User: The target is a carrier domain-containing protein from Gammaproteobacteria.

Target sequence: MSNQRQKIFHYIVHTILLERLELADDGYTATDFSEQTLLLSEGGLGLDSVDALDLLVGLERAYGLEPIEIEGDFIEQHFASIAAVIDMVQARLPVAV

Starting binder: MRLRFEEERERKREIRFAILIKKVYLFLEALQERFEREVKKLKEKNGGRITKEELKEIIKKFRRRRRYPFGDILEQFERQ

The two are predicted to dock like this:
């Protein structure tokens, strides 16, 4: 896992999942998550579209992303797992200089 | 040529605004769907009824989540 990837993973887990979405109140800790963690699936975290949209907007703000257009199955495609979310963020990070 | 740059910048703002508005609509729609699911689950559990206390608990969840990111969305739009 690259340093950048590792930082994005940490932000998703700690700032958004545990704190903002309050999964810590459901008994989750940081060790419960990996890049393979499924977000929307009932076999994973079972998050819904409210949670996914909240996560998306949080990442746009945190990383200064251009507002992302949501079309078709965008949420189902890019928010299936933490790895997919990280990939989406990395693809949209501003190019340095 | 300078007018072209200003027209392009203005068009980009319009596109960003449209994206912002769509996100607000999608978020409100998602909130309504979540509420309907919670009510439906309780009615199925209770034989087609929902108790006053159960309804109050659902409403509390929605009131606590008043911090939904609408302000954040507007901030991102205005300040790149």
């Amino acid at each position: 896992m690259s340093n950048q990837r590792q930082k994005i993973f940490h932000y998703i887990v700690h700032t958004i999942l545990l704190e903002r979405l309050e999964l810590a109140d459901d008994g989750y800790t940081a060790t419960d998550f990996s890049e393979q963690t499924l977000l929307l699936s009932e076999g994973g975290l079972g998050l819904d579209s409210v949670d996914a949209l909240d996560l998306l907007v949080g990442l746009e703000r945190a990383y200064g992303l251009e507002p992302i257009e949501i079309e078709g199955d965008f949420i189902e495609q890019h928010f299936a797992s933490i790895a997919a979310v990280i990939d989406m963020v990395q693809a949209r990070l501003p190019v340095a200089v | 040529m300078r007018l072209r740059f200003e027209e392009e910048r203005e068009r980009k703002r319009e596109i960003r605004f449209a994206i912002l508005i769509k996100k607000v609509y999608l978020f409100l729609e998602a909130l309504q769907e979540r509420f309907e699911r919670e009510v439906k689950k309780l009615k199925e559990k209770n034989g087609g009824r929902i108790t006053k206390e159960e309804l109050k608990e659902i409403i509390k969840k929605f009131r606590r989540r008043r911090r939904y990111p609408f302000g954040d969305i507007l901030e991102q739009f205005e300040r790149q």

All structures and binding effects discussed here are computed, not measured.

What does R64A do to the binder?

Expert: R64A is expected to leave affinity about the same. R64, on the binder's second helix, forms a salt bridge with target E22, while alanine makes no lasting contact. That bridge appears dispensable, and the starting sequence remains the best design so far.

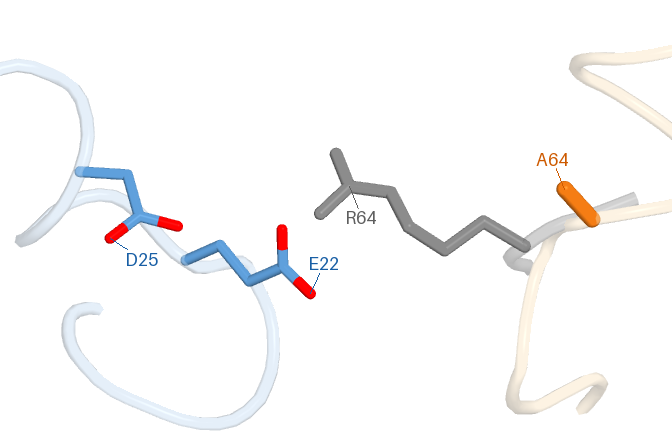
R64A near target E22 and D25, with the old side chain in gray, the new one in orange and target residues in blue. Throughout, dashed lines are the polar contacts of just the one model drawn; the text follows the consensus of the predictions, so the two can differ.

User: What about Y68F?

Expert: Little change in affinity is predicted for Y68F. This second-helix tyrosine only grazes target V50, and phenylalanine, which lacks its hydroxyl, has no stable partner. There seems to be little to lose, and Y68 stays.

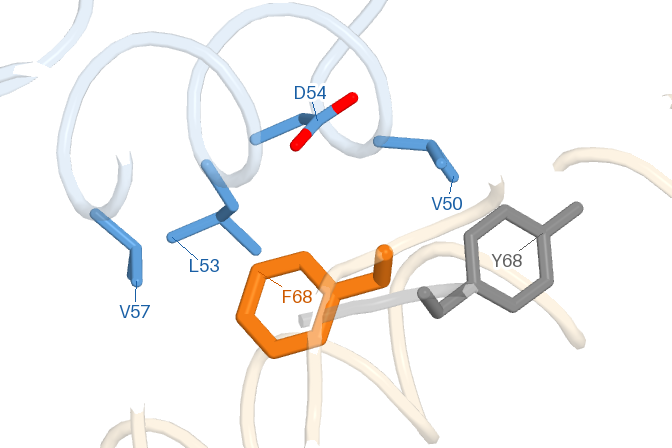
Y68F with target V50, L53, D54 and V57.

User: And P69F, next door?

Expert: P69F is expected to enhance affinity. Proline rests against target D54 and V57, whereas phenylalanine lies against L53 and V57. A larger nonpolar side chain probably suits that hydrophobic pair, and replacing proline may also help the helix. Although binder I73 loses contact with target V57, and binder D72 comes near the like-charged target D54, this variant becomes the best design so far.

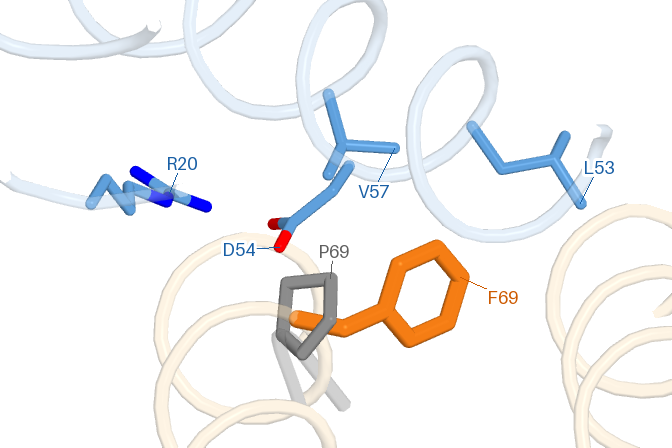
P69F with target R20, L53, D54 and V57.

User: How does E75D compare with that design?

Expert: E75D should make little difference to predicted affinity. Both acids, projecting from the second helix, touch target R61 and form a salt bridge with it, so the shorter one apparently reaches far enough. E75 is retained.

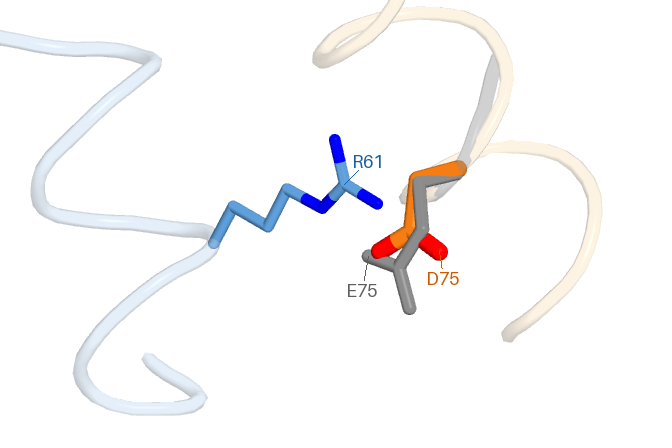
E75D beside target R61.

User: What happens with K22N?

Expert: With K22N, affinity is expected to hold steady. K22, on the first helix, donates a hydrogen bond to the backbone of target I70, which asparagine merely brushes. The bond seems to contribute little, and the mutation is not kept.

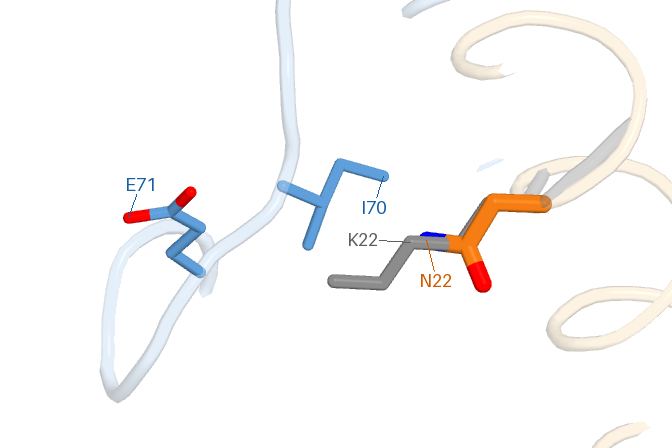
K22N near target I70 and E71.

User: And R65Q?

Expert: Predicted affinity is similar with R65Q. From the second helix, arginine forms a salt bridge with target D51, touches target L21 and hydrogen-bonds to its backbone. Glutamine offers just a hydrogen bond to D51, which may be an adequate substitute. R65 stays.

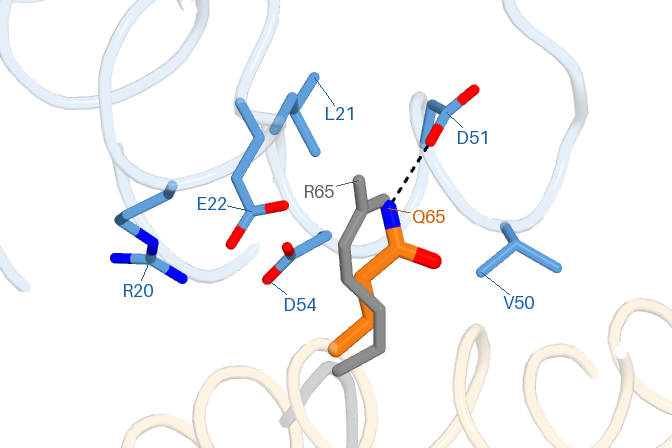
R65Q with target residues including L21, D51 and D54.

User: What does L31I do?

Expert: L31I is expected to have no appreciable effect on affinity. Either isomer at this first-helix position sits against target V50, suggesting some tolerance for shape. Binder D72 is no longer close to target D54, without evident benefit, and L31 is kept.

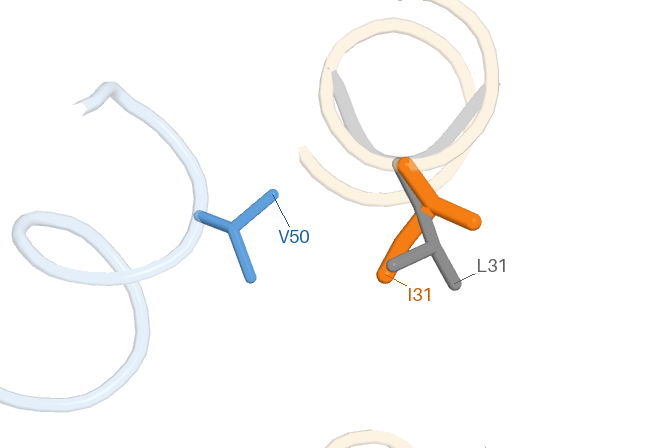
L31I beside target V50.

User: Back at position 69, how does F69M fare?

Expert: F69M is expected to match the affinity of the best design so far. Methionine covers the same target L53 and V57, so an aromatic ring appears unnecessary. Elsewhere, binder R65 trades its contacts with target L21 for a salt bridge to D54, binder I73 regains target V57, and binder Q76 stops resting against target E60. F69 remains.

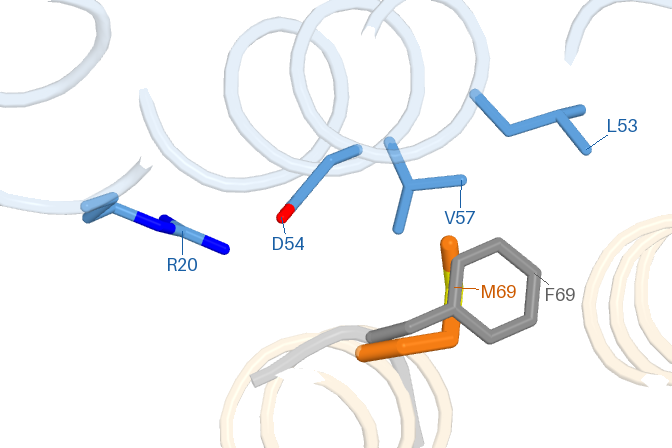
F69M with target R20, L53, D54 and V57.

User: What about L26Y?

Expert: L26Y is expected to reduce affinity. This first-helix leucine lies against target I70, and tyrosine reaches L53 as well. Binder K22 loses its hydrogen bond to target I70, but K22N suggests that this alone costs little, and the separation of binder D72 from target D54 should do no harm. The contacts therefore do not explain the result, though the bulkier, more polar ring may fit poorly. L26 stays.

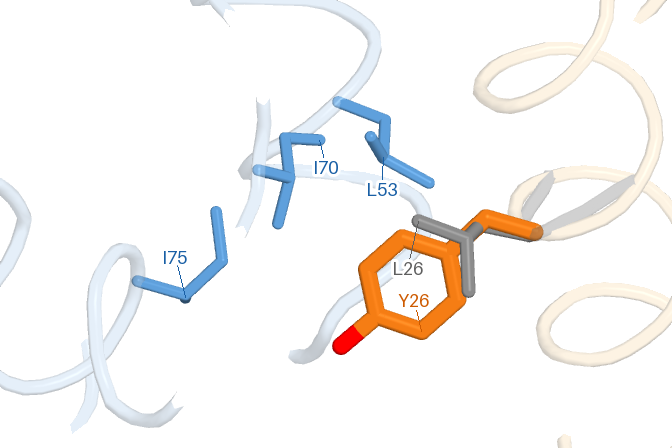
L26Y with target L53, I70 and I75.

User: How does K22A turn out?

Expert: For K22A, the prediction is essentially unchanged affinity. Alanine gives up the hydrogen bond to target I70 and finds nothing in its place, another sign that the bond is optional. The variant is not carried forward.

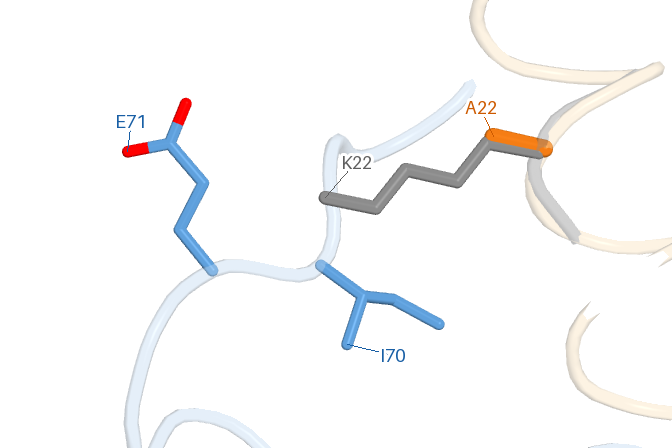
K22A near target I70 and E71.

User: And K22I?

Expert: K22I is also expected to be neutral for affinity. Isoleucine loses the same bond and has no persistent target contact. Meanwhile, binder R65 exchanges target L21 for a salt bridge with D54, and binder I73 meets target V57. No replacement here shows an advantage, so K22 remains.

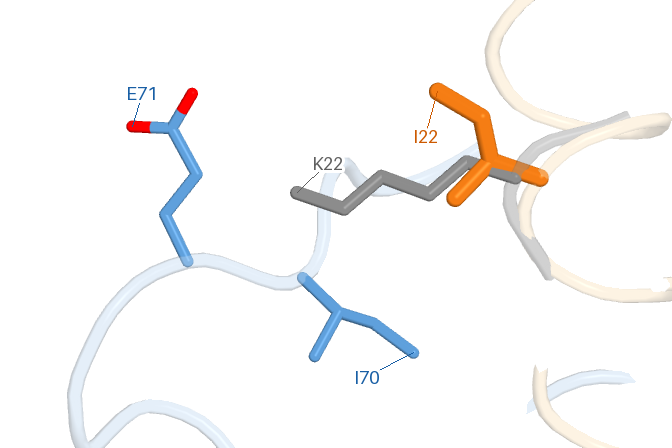
K22I near target I70 and E71.

User: What does Q76L do?

Expert: Q76L is predicted to enhance affinity. Glutamine, late in the second helix, touches target E60 and hydrogen-bonds to it. Leucine forgoes the bond but lies against both E60 and R61 of the target. These charged residues have nonpolar stems, which plausibly make a good surface for leucine. The best design so far is now P69F/Q76L.

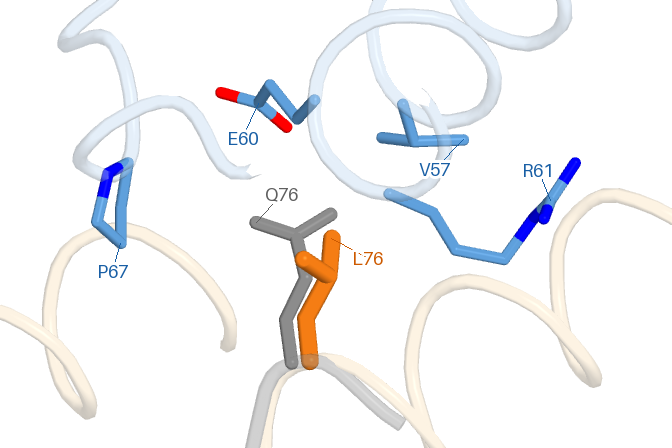
Q76L with target V57, E60, R61 and P67.

User: And L76E at that same position?

Expert: Reduced affinity is expected from L76E. Glutamate leaves target E60 and R61 for P67, and binder R79 also loses contact with target R61. Repulsion from target E60, which neither glutamine nor leucine would suffer, is a likely contributor. L76 is kept.

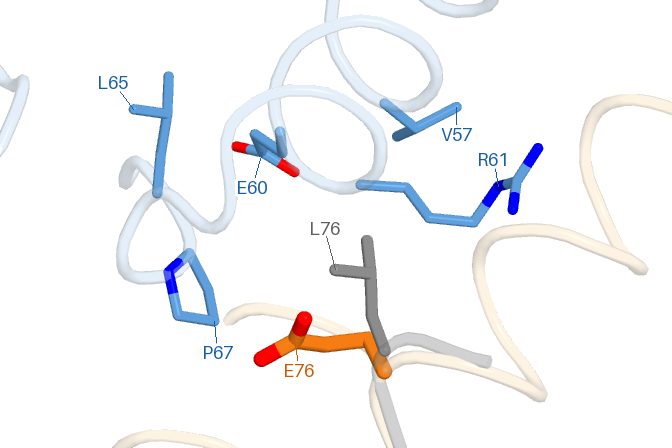
L76E with target residues including E60, R61 and P67.

User: How about Y68L?

Expert: The Y68L mutation is expected to enhance affinity. In the best design so far, tyrosine leans on target R20. Leucine keeps that contact and adds a hydrogen bond to R20 through its own backbone. Binder R64 gains hydrogen bonds to the backbone of target E19 and R20, and binder R65 gains a salt bridge with target D54, although binder L26 loses target I70.

A smaller side chain may let the second helix settle more snugly. That would fit the neutral result of Y68F, which retains the ring, though it comes from an earlier background. P69F/Q76L/Y68L is carried forward.

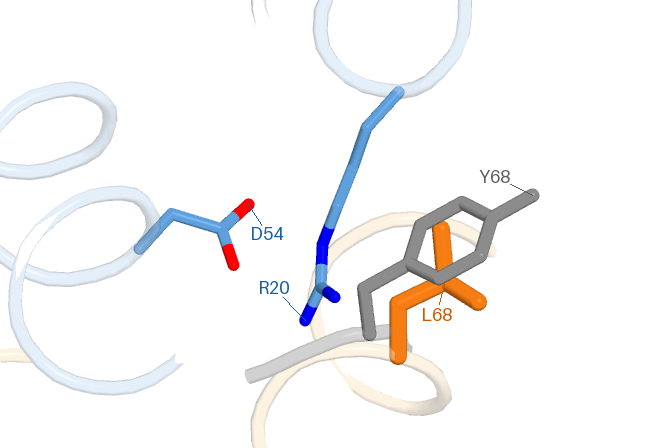
Y68L with target R20 and D54.

User: What is the effect of K12R?

Expert: No real shift in affinity is expected from K12R. Neither lysine nor arginine at this first-helix position engages the target consistently, and the charge is conserved. K12 stays.

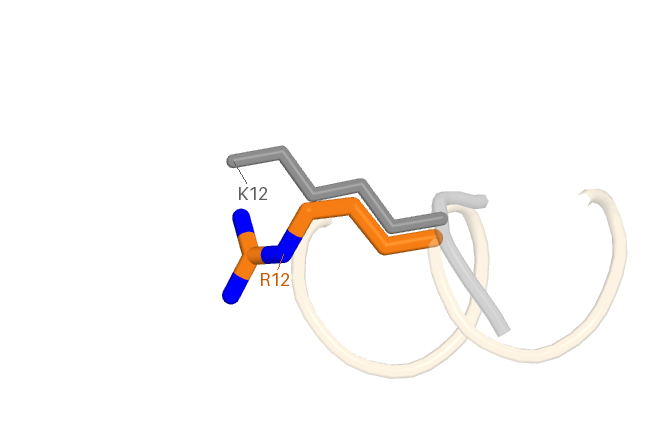
K12R, with no target residue near enough to show.

User: And K61R in the binder?

Expert: K61R leaves predicted affinity about where it is. This second-helix lysine has no regular partner on the target, and arginine only skims target E22. The backbone hydrogen bond from binder L68 to target R20 disappears, suggesting that this bond alone does not account for the benefit of Y68L. K61 is retained.

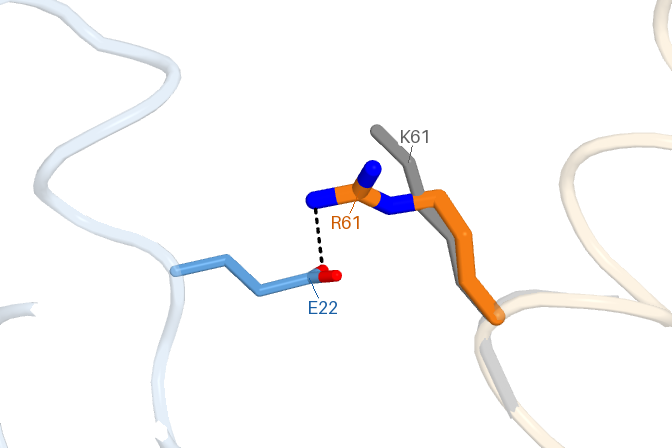
Binder K61R near target E22.

User: Which design is best overall?

Expert: It is Y68L/P69F/Q76L, whose mutations together are expected to enhance affinity greatly over the start. Its interface is modelled with confidence.

Final sequence: MRLRFEEERERKREIRFAILIKKVYLFLEALQERFEREVKKLKEKNGGRITKEELKEIIKKFRRRRRLFFGDILELFERQ

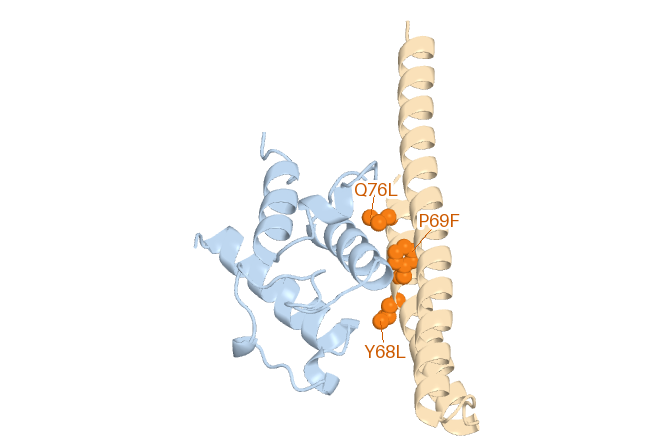
The final complex, with the target in pale blue, the binder in pale orange and the Y68L/P69F/Q76L side chains as orange spheres.

User: What does this target want from a binder?

Expert: The predictions favor nonpolar side chains at three sites on the binder's second helix: leucine at 68 against target R20, phenylalanine or methionine at 69 against target L53 and V57, and leucine at 76 along target E60 and R61. On the first helix, L26, F27, A30 and L31 cover the target patch around V50 and L53, with isoleucine tolerated at 31.

Complementary charges surround this core in the model. Binder R16 pairs with target E66, binder K23 with target E60, binder R34 and R37 with target D48, binder R65 with target D51 and D54, and binder D72 with target R20 and R61. Most of these are never mutated, so their individual worth is unknown. The substitutions tried at binder positions 12, 22, 61, 64, 65 and 75 make little predicted difference.

The predictions disfavor tyrosine at binder position 26 and glutamate at 76, beside target E60. Overall, they favor hydrophobic side chains sized to the local surface, even where that surface is made of charged residues.